The starting design is a nanobody (VHH) modelled against a DUF5348 domain-containing protein from Oscillibacter. It meets strands and loops of the target with its three CDRs and part of its framework.

Target sequence, which may be one domain of the protein: MREGILIPDMQSGRADIHFSSDDCYGGLHCGTTMDIWLNEQWVPTRIEMDSRGWFLVGVQIETLWGQRVRIRW

Starting nanobody: QVQLVESGGGSVQAGGSLRLSCAASGSSYIILAMGWYRQAPGKQRELVAAIFNESITYYADFVKGRFTISRDNAKNTVYLQMNSLKPEDTAVYYCKALAVSKSNLNPLDGYWGQGTQVTVSS

Here is the predicted structure of the unmutated complex.
Amino acid sequence: MREGILIPDMQSGRADIHFSSDDCYGGLHCGTTMDIWLNEQWVPTRIEMDSRGWFLVGVQIETLWGQRVRIRW
Amino acid sequence: QVQLVESGGGSVQAGGSLRLSCAASGSSYIILAMGWYRQAPGKQRELVAAIFNESITYYADFVKGRFTISRDNAKNTVYLQMNSLKPEDTAVYYCKALAVSKSNLNPLDGYWGQGTQVTVSS
């Protein structure tokens, strides 16, 4: 599992994960699973997209951008 | 609803430096990321550098440590310090911002500046 920060990709506006330096996941797909750091624990979730934009399924957060996540890579 | 105003372009000799600035304005939006693109005549526009908040940075390979992006979130202003400039850096440089509305954090919208000319002579 690699930890990173959920960021928008500048060129496409798609979701991506910044790991370190110039190292990113390389563009997330709908259905990609990950953990989000909430309330001092890792919570399993999945990223999806609808007409309102990108979101994380089953978690209560104001925005996905800038959130600490980890993903199997 | 987000307006971007670039400044700092101009002409310089090879080996010289320029500092570009881009100020974002707009009261209904949160600016998540800002960055710089460039386009030379007859070429495709290409990403130069980007910054998320004030710390997560990206640089294109051709930058090779010559450029530094930075951002002042309090001023909604992004900077590009360009050192060791080469004639091949000659292009129009465009500021881009990615933002969300304060009332709806979806969708993510992109905004562009008008561009500023950078000319590097040998």

Residues are numbered sequentially along each chain, without an antibody numbering scheme. The target's Met10 lies among the binder's Tyr37, Ala50, Lys96 and Leu98, with Tyr37 and Lys96 hydrogen bonding to its backbone. The target's Pro8 meets binder Phe52, Leu98 and Leu108, and its Trp65 meets binder Leu32 and Phe52. All structures are computed, as is every verdict on whether a substitution strengthens, weakens or maintains binding; nothing is measured. Each mutant is built on the best design so far, the incumbent, and compared with it.

Leu98Phe, in CDR3, scores far below the starting design. The leucine rests against target Pro8 and Met10, and with phenylalanine the nanobody can no longer be placed on the target with confidence. A rigid ring is probably too bulky for this space, though there is no reliable structure to confirm it.

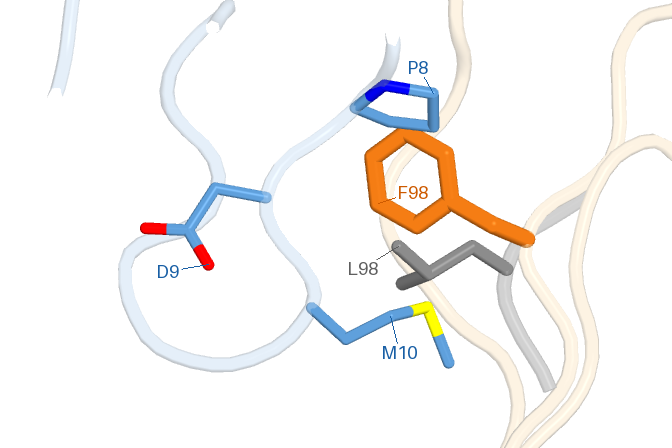
Leu98Phe beside target Pro8, Asp9 and Met10, with the old side chain in gray, the new one in orange and target residues in blue. Dashes in these pictures mark polar contacts in a single prediction; some don't hold up in repeat predictions, and the text doesn't count them.

Leu32Met, in CDR1, leaves predicted affinity about the same. Methionine keeps the contact with target Trp65 and reaches target Thr63, but binder Leu105 lets go of that threonine and binder Tyr37 stops packing against target Met10. The gains and losses appear to cancel, and leucine stays.

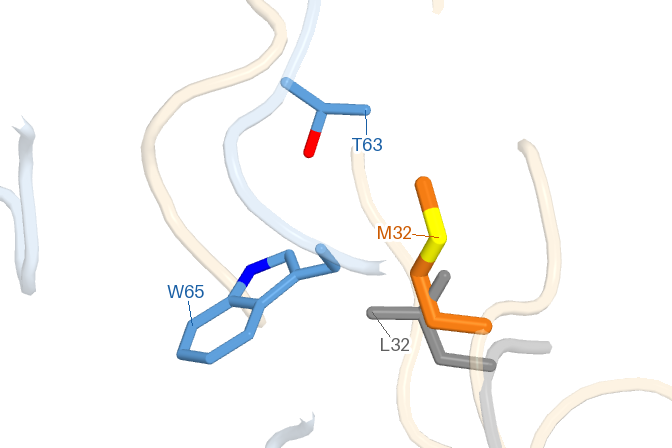
Leu32Met with target Thr63 and Trp65.

Leu105Arg, in CDR3, scores level with the starting design and is not kept. Arginine lies against target Glu62 and Thr63 as leucine does, and its backbone hydrogen bonds to Thr63. No salt bridge to the glutamate appears, which may be why the added charge brings no benefit.

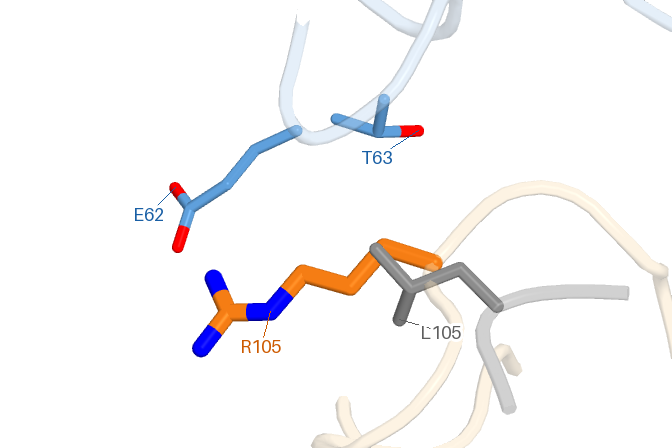
Leu105Arg with target Glu62 and Thr63.

With Pro107Lys, also in CDR3, predicted affinity is higher, and this mutant becomes the incumbent. Proline only grazes target Arg52, whereas lysine lies along Arg52 and Gly53. Nearby, binder Asn104 gains a hydrogen bond to the backbone of target Arg52, and the backbone of binder Leu105 gains one to target Trp65. Binder Leu32 also picks up target Pro8. Such scattered changes suggest that releasing proline's constraint on the backbone lets the loop settle better.

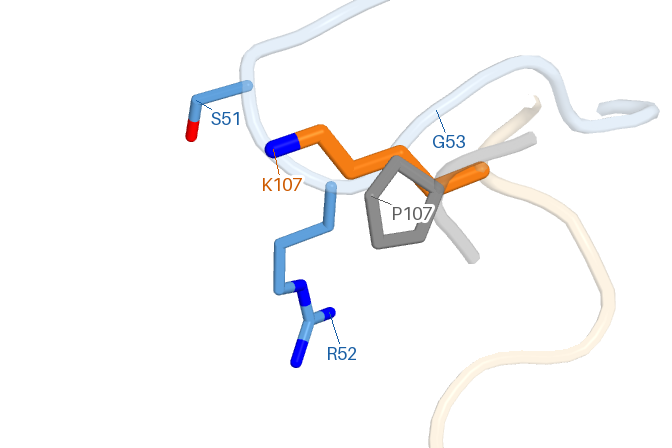
Pro107Lys beside target Ser51, Arg52 and Gly53.

Ala33Gln + Asn104Ile scores below the new incumbent. In CDR1, glutamine presses on target Met10, which alanine hardly reaches. In CDR3, isoleucine trades the hydrogen bond to target Arg52 for simple packing, and the backbone of binder Leu105 loses a hydrogen bond to target Thr63. Either crowding at the methionine or the lost polar contacts could be responsible, and the two substitutions cannot be separated.

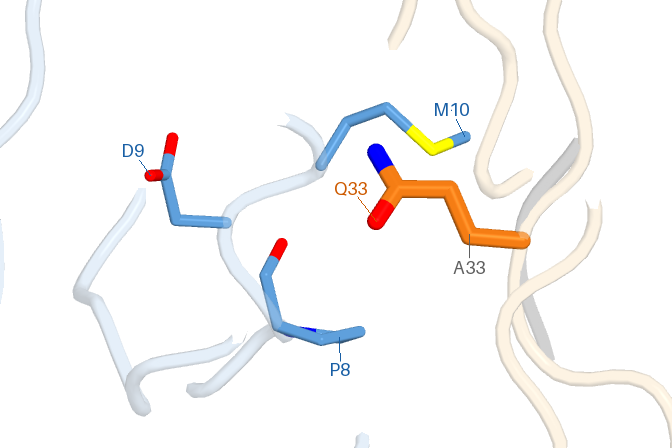
Ala33Gln with target Pro8, Asp9 and Met10.

Ile31Val makes no appreciable difference to predicted affinity. Neither side chain holds a lasting contact with the target from this CDR1 position, so trimming a carbon plausibly matters little. The incumbent keeps its isoleucine.

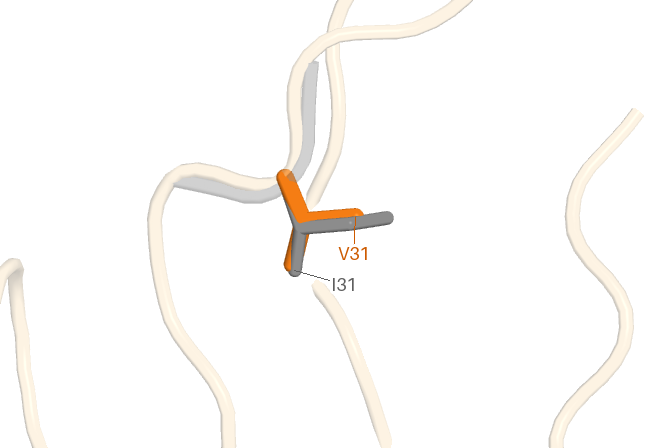
Ile31Val, with no target residue near enough to be drawn.

Predicted affinity is lower for Asn106Asp. In the incumbent, this CDR3 asparagine pairs backbone to backbone with target Trp54, and it both rests on target Leu64 and hydrogen bonds to that residue's backbone. Aspartate retains only glancing contacts. It is nearly the same shape, but it carries a charge that is costly to bury and lacks the amide's hydrogen bond donor, and either difference could dislodge it.

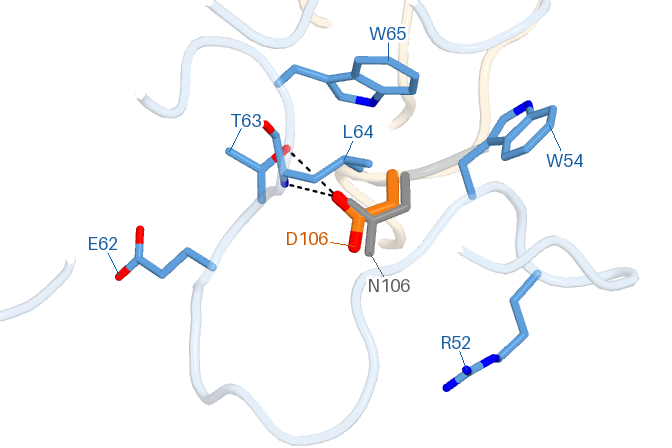
Asn106Asp among target Arg52, Trp54, Glu62, Thr63, Leu64 and Trp65.

Gly35Leu, in CDR1, scores far below the incumbent. Glycine just brushes target Met10, and the leucine mutant yields no trustworthy arrangement of the complex. The likely reading is that the absence of a side chain here leaves room for the methionine.

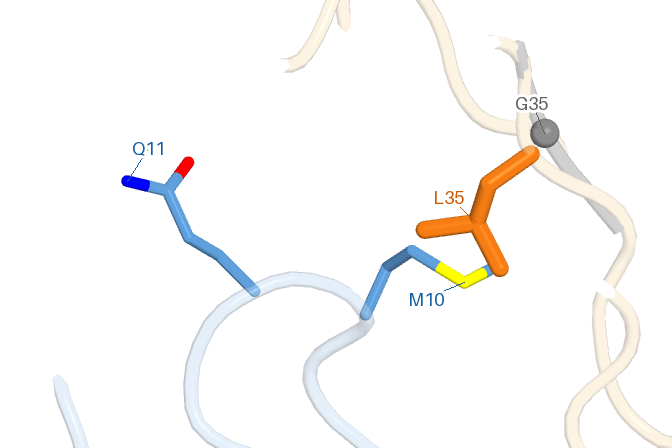
Gly35Leu laid onto the earlier design's pose, near target Met10 and Gln11.

Leu108Phe + Gly110Ala, both in CDR3, gives higher predicted affinity, and the pair is carried forward. Leucine touches target Pro8 and Trp65; phenylalanine keeps these and extends to target Gly13, Arg14 and Trp54. Binder Lys107 also gains a hydrogen bond to the backbone of target Ser51. An aromatic ring suits a surface lined with proline and tryptophan, and position 110 has no steady contact before or after, but this mutant alone cannot divide the credit.

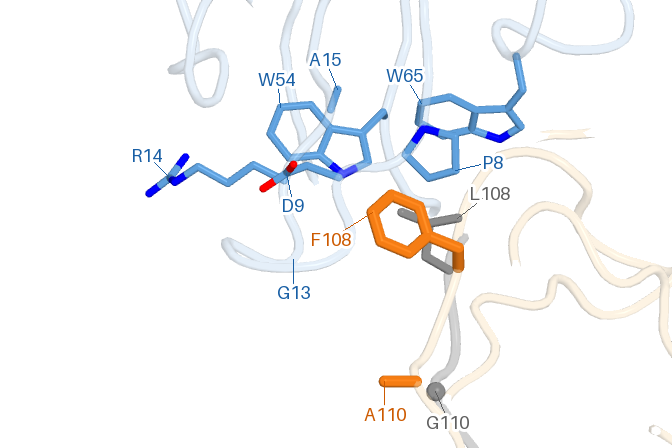
Leu108Phe + Gly110Ala with target Pro8, Gly13, Arg14, Trp54 and Trp65 among the residues drawn.

Phe108Tyr scores below this incumbent. Tyrosine hydrogen bonds to the backbone of target Asp9, Gly13 and Arg14, but gives up packing against Arg14 and Trp54, and binder Asn106 loses its backbone pairing with that tryptophan. Accommodating the hydroxyl seems to shift the ring and its loop. Since new hydrogen bonds largely replace ones made with water, they need not repay such a disturbance.

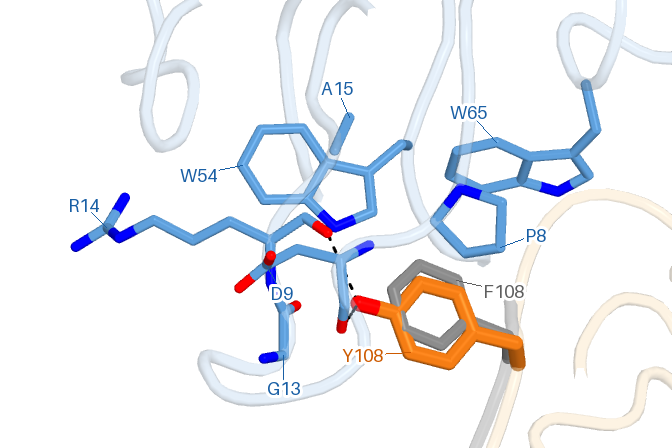
Phe108Tyr with target Pro8, Asp9, Gly13, Arg14, Ala15, Trp54 and Trp65.

Tyr58His, in CDR2, is on a par with the incumbent and is not adopted. Tyrosine leans on target Asp22, whereas histidine hydrogen bonds to it. The two ways of meeting this acidic residue appear to be worth about the same.

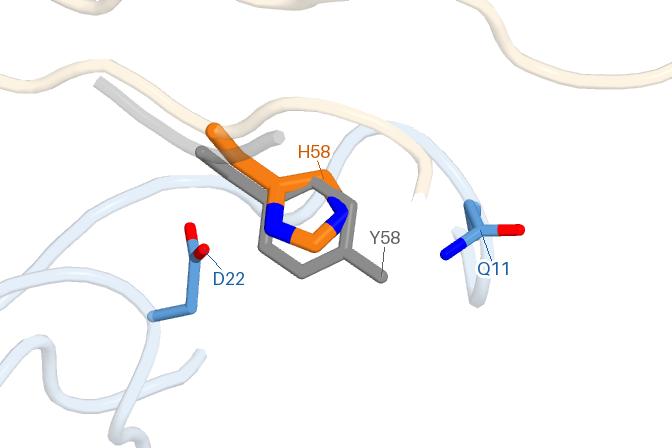
Tyr58His with target Gln11 and Asp22.

Leu32Val lowers predicted affinity. Leucine now spans target Pro8 and Trp65, while the shorter valine reaches only the proline, and the hydrogen bond from binder Lys107 to target Ser51 also lapses. The position seems to need enough length to cover the tryptophan as well.

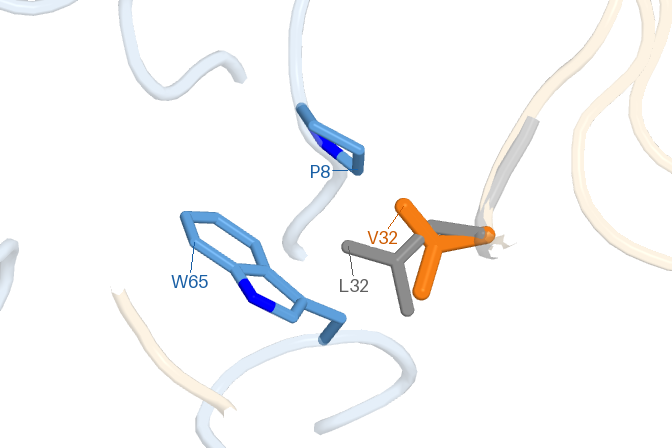
Leu32Val with target Pro8 and Trp65.

For Val100Trp, in CDR3, predicted affinity is far lower. Valine sits at the fringe of target Trp65, and the much larger tryptophan finds no stable contact of its own. Further along the loop, binder Leu105 loses its backbone hydrogen bond to target Trp65, and binder Lys107 loses its hold on target Ser51 and Arg52. The bulk probably distorts CDR3, so a residue with little direct contact can still be tightly constrained.

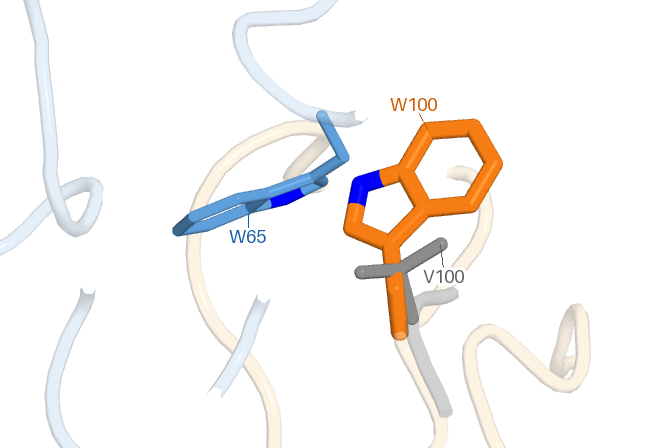
Val100Trp near target Trp65.

Lys107Leu + Phe108Leu scores below the incumbent. Leucine at 107 still lies against target Arg52 and Gly53, but its side chain cannot hydrogen bond to Ser51. Leucine at 108 falls back to target Pro8 and Trp65, leaving Gly13, Arg14 and Trp54. Both positions give something up, so this mutant by itself does not show which loss matters.

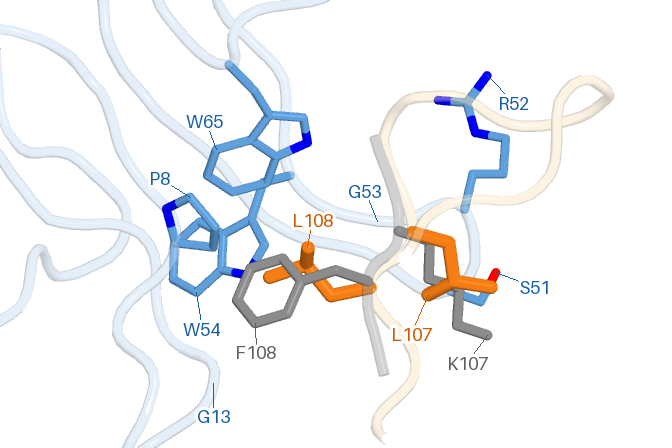
Lys107Leu + Phe108Leu with target Pro8, Gly13, Ser51, Arg52, Gly53, Trp54 and Trp65.

Leu32Met, tried again on the present incumbent, now has lower predicted affinity. Methionine holds target Trp65 but misses Pro8, the reverse of valine. In the starting design leucine had no steady Pro8 contact to lose, which may explain why the same substitution was neutral there. A verdict can depend on the rest of the design.

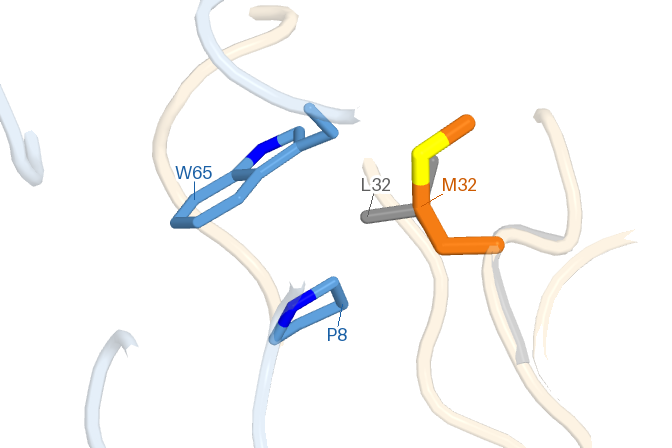
Leu32Met with target Pro8 and Trp65.

Lys107Leu alone scores about the same as the incumbent, and lysine is retained. Leucine keeps only the contact with target Gly53, so neither the positive charge nor the hydrogen bond to target Ser51 appears essential. This points to Phe108Leu as the costly half of Lys107Leu + Phe108Leu. It also fits the idea that Pro107Lys helps mainly by removing proline.

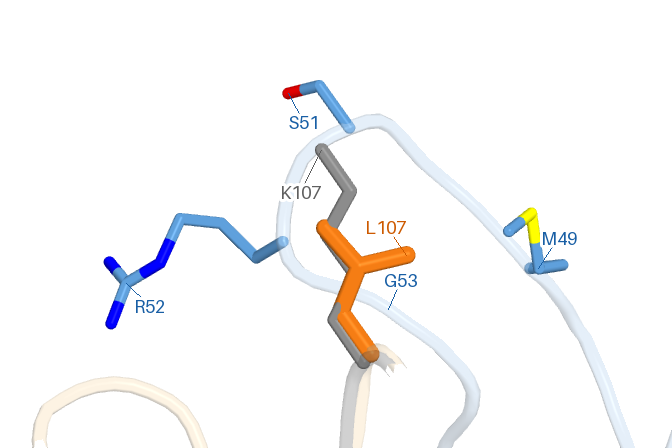
Lys107Leu with target Met49, Ser51, Arg52 and Gly53.

Predicted affinity is lower with Leu98Glu. Glutamate still lies against target Pro8 and Met10, although binder Tyr37 loses its packing on the methionine. The probable cost is a carboxylate drawn out of water and set against nonpolar side chains. Taken with Leu98Phe, this suggests that the position selects for both size and hydrophobic character.

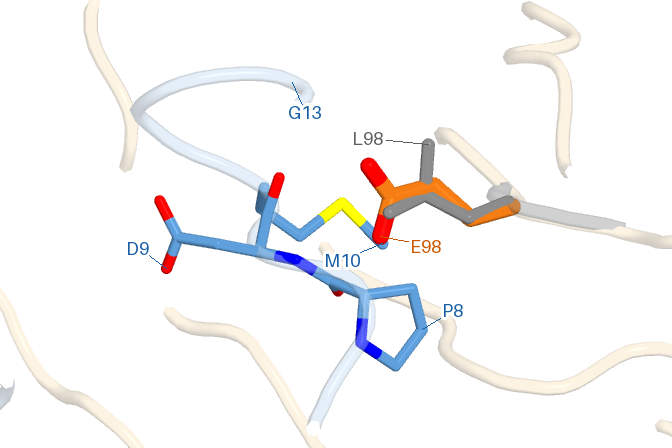
Leu98Glu with target Pro8, Asp9, Met10 and Gly13.

Phe108Met scores below the incumbent. Methionine reaches target Pro8, Gly13 and Trp65 but not Arg14 or Trp54, and binder Lys107 loses its bond to target Ser51. Leucine, tyrosine and methionine all lack the packing against target Arg14 and Trp54, making it the likeliest source of phenylalanine's advantage.

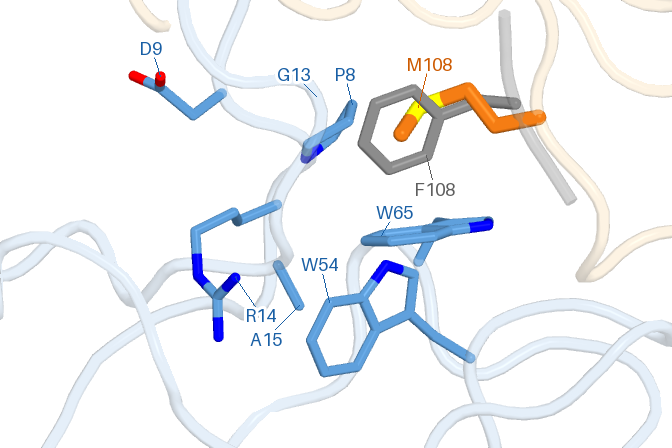
Phe108Met with target Pro8, Asp9, Gly13, Arg14, Ala15, Trp54 and Trp65.

Asn104Tyr scores above the incumbent and is kept. Tyrosine gives up asparagine's hydrogen bond to the backbone of target Arg52 and rests against that residue instead, while binder Asn106 gains packing on target Thr63 and a hydrogen bond to target Trp65. Aromatic rings are good partners for arginine, which may account for the gain together with the closer fit of Asn106. Isoleucine also touched this arginine, but only in company with Ala33Gln, so the two are not directly comparable.

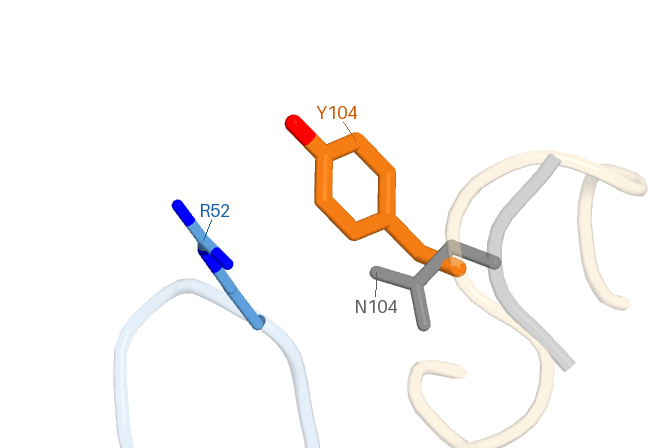
Asn104Tyr beside target Arg52.

The best design overall carries Asn104Tyr + Pro107Lys + Leu108Phe + Gly110Ala, all in CDR3. Its predicted affinity is far higher than that of the starting design, and its interface is modelled with confidence.

Final nanobody: QVQLVESGGGSVQAGGSLRLSCAASGSSYIILAMGWYRQAPGKQRELVAAIFNESITYYADFVKGRFTISRDNAKNTVYLQMNSLKPEDTAVYYCKALAVSKSYLNKFDAYWGQGTQVTVSS

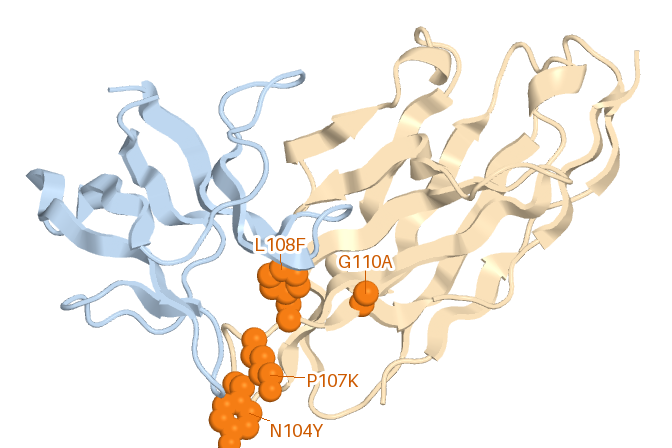
The whole final complex, with the target in pale blue, the binder in pale orange and the side chains that differ from the start as orange spheres.

Against this target, the predictions favor a close, largely nonpolar fit around target Pro8, Met10 and Trp65. On the binder, that means leucine at 98, leucine at 32 to span the proline and tryptophan, and glycine at 35, apparently to leave space. Binder Tyr37 and Lys96 hold the backbone of target Met10, and binder Phe52 covers target Ile7, Pro8, Trp65 and Gly66, though none of these binder positions was varied.

In CDR3, the predictions favor phenylalanine at 108 to reach target Arg14 and Trp54, a neutral asparagine at 106 to bond with the target's backbone, and tyrosine at 104 against target Arg52. At binder position 107 lysine is preferred to proline, and leucine serves about as well. Binder positions 31, 58 and 105 tolerate the substitutions tried. The changes to avoid in the binder are added bulk at 35, 98 or 100, negative charge at 98 or 106, a shorter or longer side chain at 32, and a hydroxyl or loss of the ring at 108.